Student: The target is a SnoaL-like protein from Micromonosporaceae: MTDQNPLTTVPFQATAEQTRELLDWFDRYDAYARDLDTAAMADMGRFPLTVTTNDSRGECVTQQWDRDTFVQSMSMAATSAAISNLRHPAFLNADLAVVVTDSTVTTDGQTLHMRYADVMAKVAGEWRFTAMIQAGWGDLLNQ

The starting minibinder is: MFSKPAFILLRLKEGDLTREEKREIAEFFYPGAKRIVAEPGGKSEDELIIAKLLLKESEKVLEES

Predicted complex (target, then binder):
């Protein structure tokens, strides 16, 4: 018996081509991020974009970002380190997916692991970020 | 999209930032990192590792200024 993610056993099953399309879309986003092309990154989102996170006190923090807020926040994403992303899409239907990303980076012989999720929707035939789900940022947002 | 705490840590450790730029970042994020380490709540081991490293690097930067 394999270890099954229950979300992969729901009635809708994306085809390999649908999955590849979304993963290729993320590869393009990652390329823009490496180039710090924040305008191109922002064009891949739908605004207002929902950000949900939490803090160490157990509070849920929800924000709505406009395009300018997104661009300002993404300008801090520059890094010289190589980041490896592994993405796990879970399609709810052909036009709506939750994508969990496992990211790793190695620095000074130490490997850091990060996990986050995005809600993706096709808007007029094009995939767009509609929400970010980020664990543990809440303590860092209001200081 | 990205993990903001990890990127801030990498900017402090490996970024080509001036001493003043590092100090500003460290001052801004130090209180949150300290709170996480003192009272982690339901954070994962990975989140706690990153917070501890961020706290250590922030303290190092603030002590050098």

Where does it sit?

Tutor: Its N-terminus reaches among the target's Phe70, Met74, Phe129 and Met132, and its first helix lies against Met114 and Trp137. Every structure and binding effect here is computed from modelled interfaces rather than measured.

Student: Would R11F with D46A disrupt binding?

Tutor: Yes, predicted binding is disrupted. The binder's Arg11 originally grazes the target's Ser75, Met76 and Ala78, and Asp46 rests on His113. The mutant has no reliable pose, so the cause is unclear.

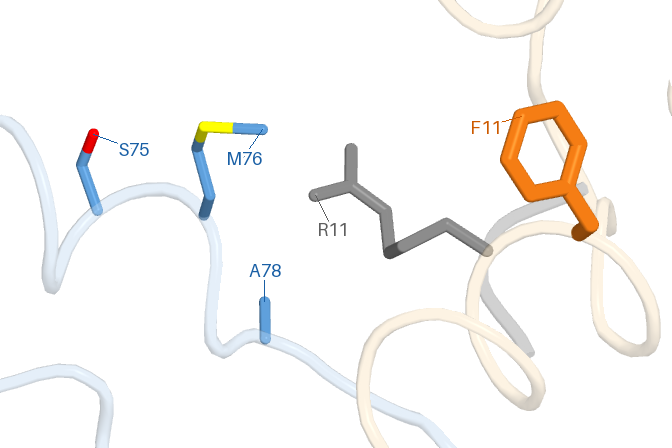
R11F overlaid on the earlier pose near Ser75, Met76 and Ala78, with the old side chain gray, the new orange and target residues blue. Dashes in these pictures mark polar contacts in a single prediction; the discussion ignores those that don't recur across predictions.

Student: Does S3Y lose or gain affinity?

Tutor: It gains greatly in predicted affinity, becoming the running best. In the binder's N-terminal loop, Ser3 packs only against the target's Met114. Tyr3 adds Tyr116, Gln134 and Trp137, and hydrogen-bonds to Ala135's backbone. A ring with a polar tip probably fills space that serine leaves empty.

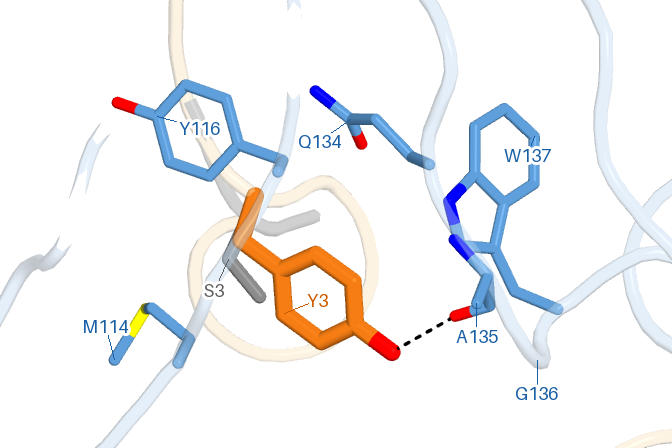
S3Y among the target's Met114, Tyr116, Gln134, Ala135 and Trp137.

Student: Does E39D compromise binding relative to the running best?

Tutor: Yes, the prediction is worse. Either loop residue hydrogen-bonds through its backbone to the target's Ser56, so the local contacts don't explain it.

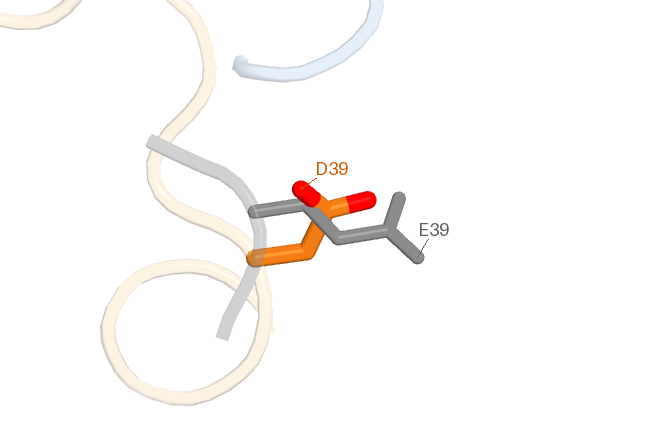
E39D, with no target residue close enough to draw.

Student: Would F7Y disrupt binding?

Tutor: Yes, predicted binding weakens. In the first helix, Phe7 lies on the target's Met74 and Met76. Tyr7 meets Ala77, Thr79 and Ile83 instead, and the binder's Arg11 loses its hydrogen bond to Ser75. Perhaps the hydroxyl makes the ring too long.

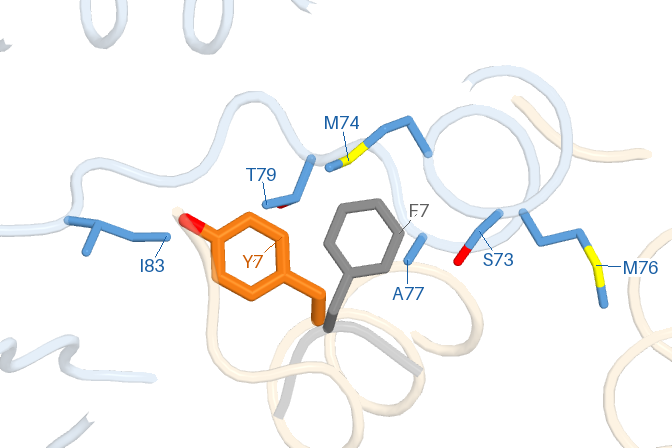
F7Y near the target's Met74, Met76, Ala77, Thr79 and Ile83.

Student: Does E14K lose or gain affinity?

Tutor: Neither, by prediction. Both loop residues only skim the target around Ser80, which may be why reversing the charge matters little.

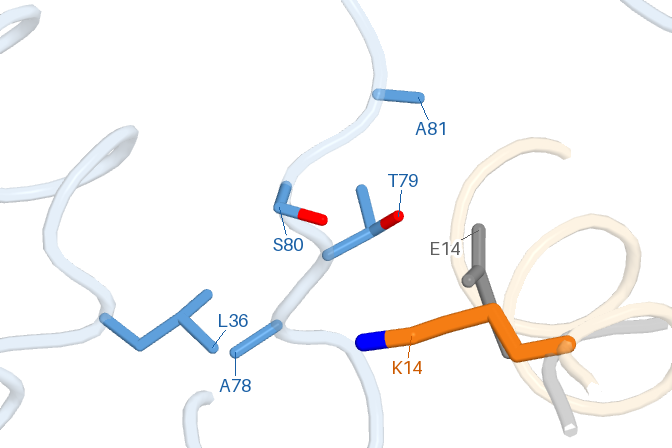
E14K beside the target's Ala78, Thr79, Ser80 and Ala81.

Student: Does E39A with D46Q compromise binding?

Tutor: No, it is predicted to match the running best, which stays. Ala39 rests on the target's Ser56 without the hydrogen bond, while Gln46 in the third helix adds one to His113's backbone. The binder's Lys43 loses its salt bridge to Asp139, so these changes may cancel.

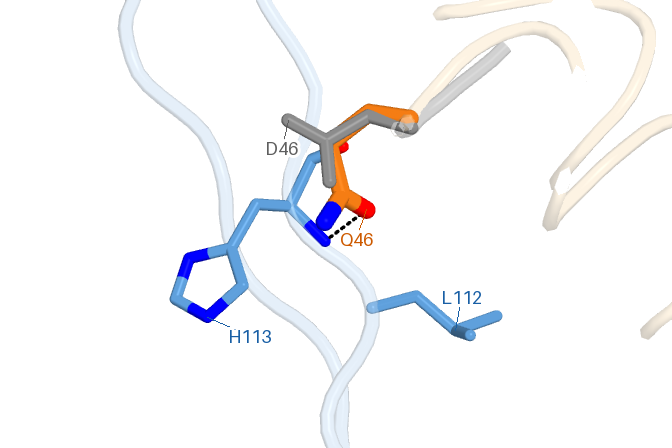
D46Q beside the target's Leu112 and His113.

Student: Would L9T disrupt binding?

Tutor: Yes, modelled binding suffers. Leu9 brushes the target's Leu112, whereas Thr9 makes no lasting contact. The pose shifts, and the binder's Met1 leaves Leu49 and Phe70. Threonine's branching may unsettle the first helix.

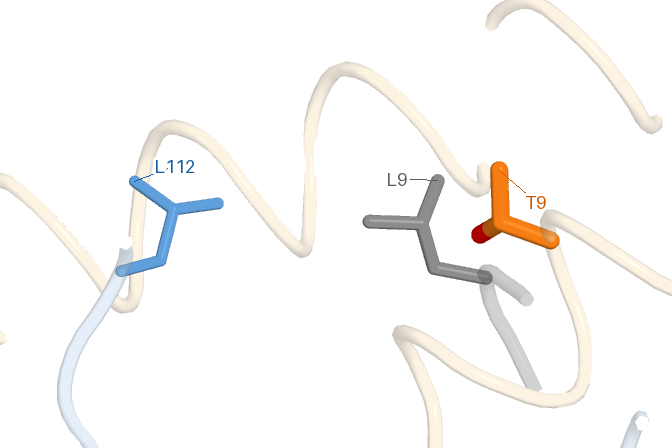
L9T near the target's Leu112.

Student: Does F28T with K43N lose or gain affinity?

Tutor: It gains predicted affinity and becomes the running best. Position 28, in the second helix, hardly meets the target either way. Loop residue 43 trades a salt bridge with the target's Asp139 for a hydrogen bond to Gly136's backbone. A shorter, neutral side chain may fit better, but neither mutation is isolated.

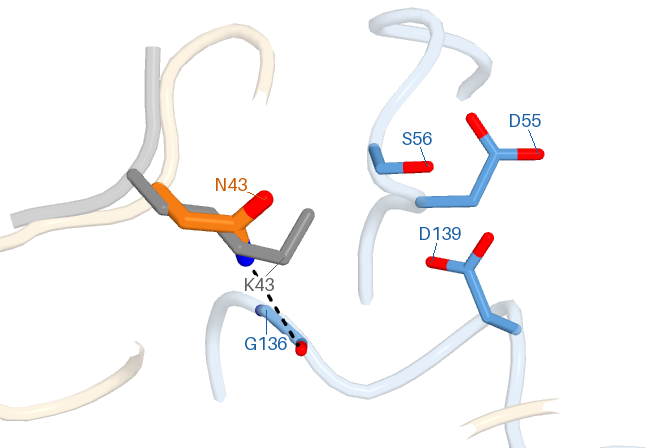
K43N near the target's Asp55, Ser56, Gly136 and Asp139.

Student: Does Y3L with G32N compromise binding?

Tutor: Yes, predicted binding falls. Leu3 keeps the target's Trp137 but loses Met114, Tyr116 and the hydrogen bond to Ala135. Asn32, in the second helix, presses on Asp139 and Leu140, which glycine only grazes. The pose shifts; either the missing ring or the added bulk could be responsible.

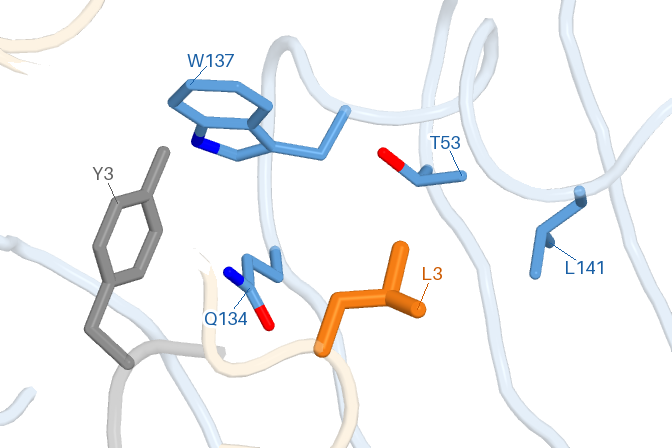
Y3L near the target's Gln134, Trp137 and Leu141, with the old binder overlaid on the new pose.

Student: Would R11P with E47K disrupt binding?

Tutor: Yes, severely, in the prediction. Pro11 loses arginine's hydrogen bond to the target's Ala78 and may distort the first helix. Lys47, in the third helix, bonds to the backbone of Ala135 and Gly136, but the pose moves and the binder's Tyr3 loses its own bond to Ala135.

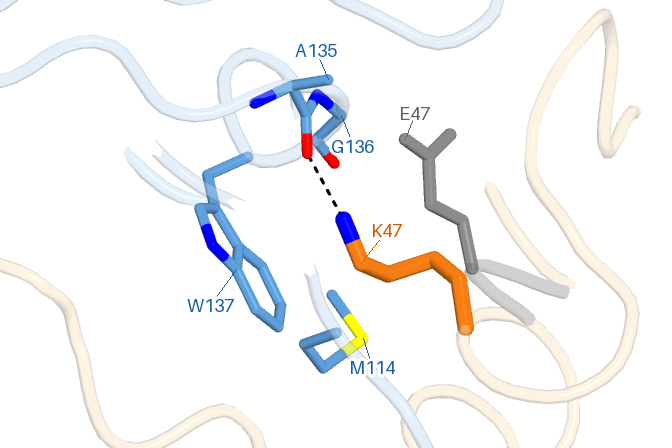
E47K beside the target's Ala135, Gly136 and Trp137.

Student: Does F7H lose or gain affinity?

Tutor: Neither gain nor loss is predicted. In the running best, Phe7 now lies on the target's Ala77, Thr79 and Ile83, and histidine does likewise. Some polarity seems acceptable in a compact ring.

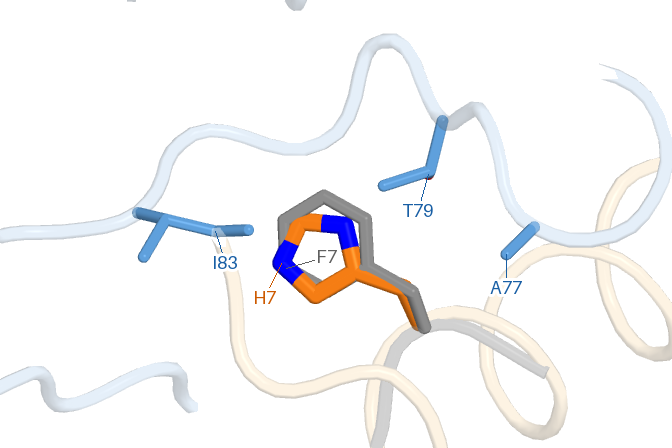
F7H against the target's Ala77, Thr79 and Ile83.

Student: Does L53V compromise binding?

Tutor: No, the predictions are about level. Leu53 in the third helix rests on the target's Leu112, which valine scarcely reaches, suggesting that this contact contributes little.

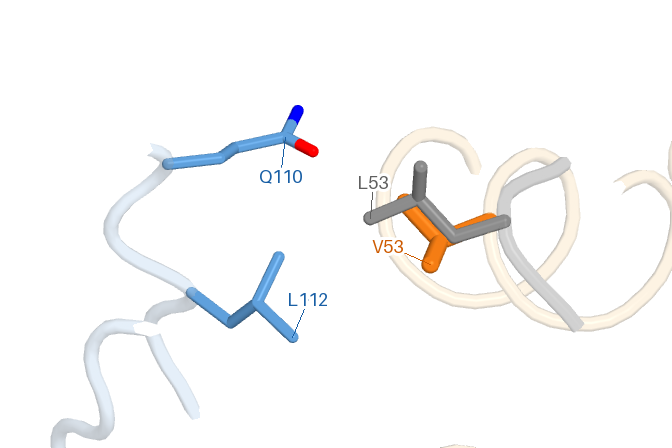
L53V near the target's Gln110 and Leu112.

Student: Would K4F, T28F, N43I and I49E together disrupt binding?

Tutor: No, they enhance predicted binding, giving a new running best. At the first helix's start, Phe4 gives up lysine's hydrogen bond to the target's Ser73 but packs on Ser73, Ala77 and Trp137. Ile43 swaps its predecessor's hydrogen bond for packing on Ser56 and Gly136. Glu49, in the third helix, bonds to Gln110 and rests on Leu112, both barely reached before. The restored Phe28 just grazes Leu140. Fuller packing plausibly helps, though no single mutation can take credit.

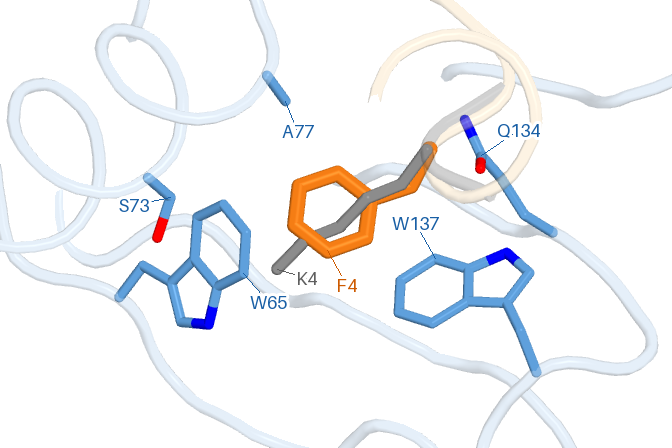
K4F among the target's Ser73, Ala77, Gln134 and Trp137.

Student: Does F2L with G32V lose or gain affinity?

Tutor: It loses much predicted affinity. The binder's Phe2 packs against the target's Met41, Met74 and Ala77; leucine keeps only Met74 of these. Val32 pushes against Asp139 and Leu140. An underfilled pocket, crowding or both may be at work.

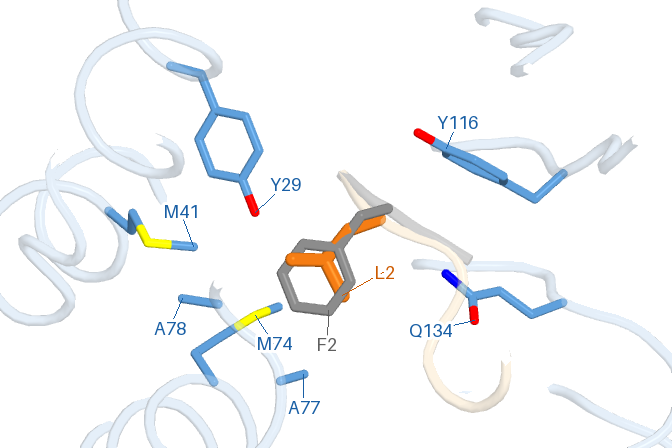
F2L near the target's Met41, Met74, Ala77 and Gln134.

Student: Does G15D compromise binding?

Tutor: No, modelled binding is about the same. Neither loop residue touches the target steadily, so the charge probably faces solvent.

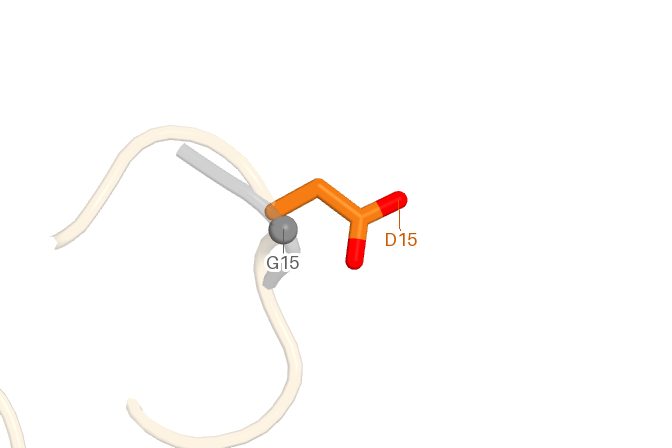
G15D, with no target residue within drawing range.

Student: Would F4I, E39D, P40L and L53F disrupt binding?

Tutor: Yes, the predicted loss is large. Ile4 keeps the target's Trp137 but no longer covers Ser73 and Ala77. Asp39 stays marginal, Leu40 loses proline's faint touch on Ser56, and Phe53 keeps leucine's partners. I suspect the lost ring at position 4, though removing proline could also loosen the loop.

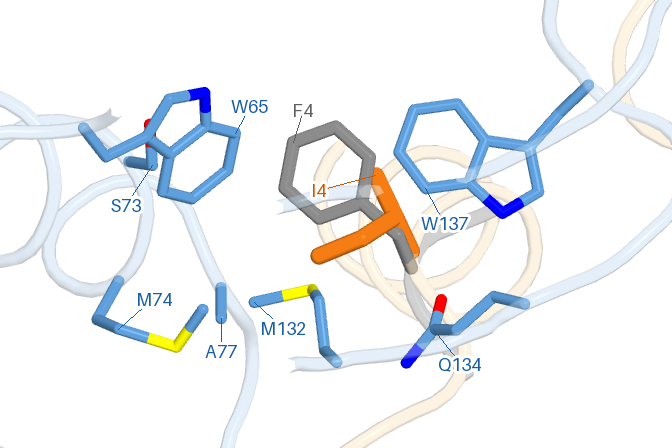
F4I near the target's Ser73, Ala77, Gln134 and Trp137.

Student: Does E14S with E39D lose or gain affinity?

Tutor: Neither, by prediction. Glu14 here hydrogen-bonds to the target's Thr79 and Ser80, and serine loses both bonds, so they seem dispensable. Asp39 still skims Ser56; its earlier penalty may depend on context.

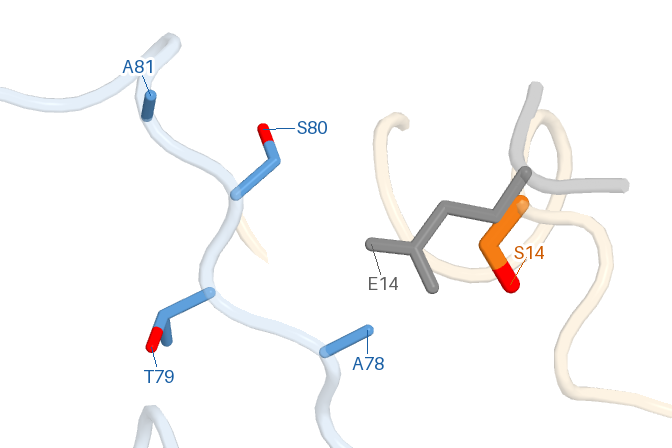
E14S near the target's Thr79 and Ser80.

Student: Do F2I, E14Q, G32W and E47R compromise binding?

Tutor: Yes, predicted binding drops sharply. Ile2 loses the packing on the target's Met41, Met74 and Ala77, while bulky Trp32 presses on Trp137, Asp139 and Leu140. Gln14 bonds only to Ser80, and Arg47 leaves Ala135 for Arg115's backbone. Again, a lost ring and added bulk cannot be separated.

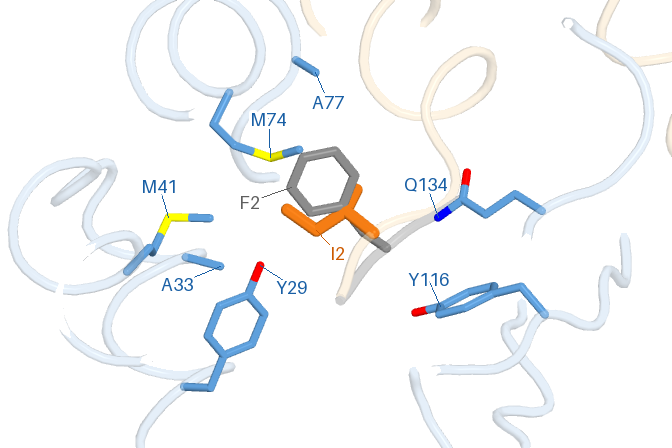
F2I near the target's Met41, Met74, Ala77 and Gln134.

Student: Which design is best overall?

Tutor: The one carrying S3Y, K4F, K43I and I49E, predicted to bind far better than the start: MFYFPAFILLRLKEGDLTREEKREIAEFFYPGAKRIVAEPGGISEDELEIAKLLLKESEKVLEES

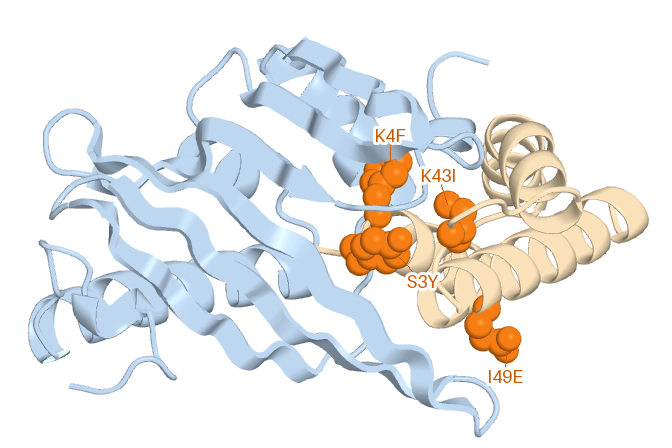
The final complex, with the target pale blue, the binder pale orange and changed side chains as orange spheres.

Student: What does this target want from a binder?

Tutor: The predictions favor a hydrophobic, aromatic N-terminus. The binder's Met1 sits among the target's Leu49, Phe70, Phe129 and Met132, with its backbone bonded to Tyr116 and Asp118. Tyr3 has the clearest support, packing against Met114, Tyr116 and Trp137 while bonding to Ala135. Phenylalanines at 2 and 4 cover the surface around Ala77, and position 7 takes phenylalanine or histidine better than tyrosine. Ile43 and Glu49 belong to a favorable combination, while positions 14 and 15 tolerate change.

Avoid threonine at 9. Mutants with aliphatic residues at 2, 3 or 4, anything larger than Gly32, a replaced Arg11 or a positive charge at 47 also fare worse, though each carries other mutations, so those warnings are less certain.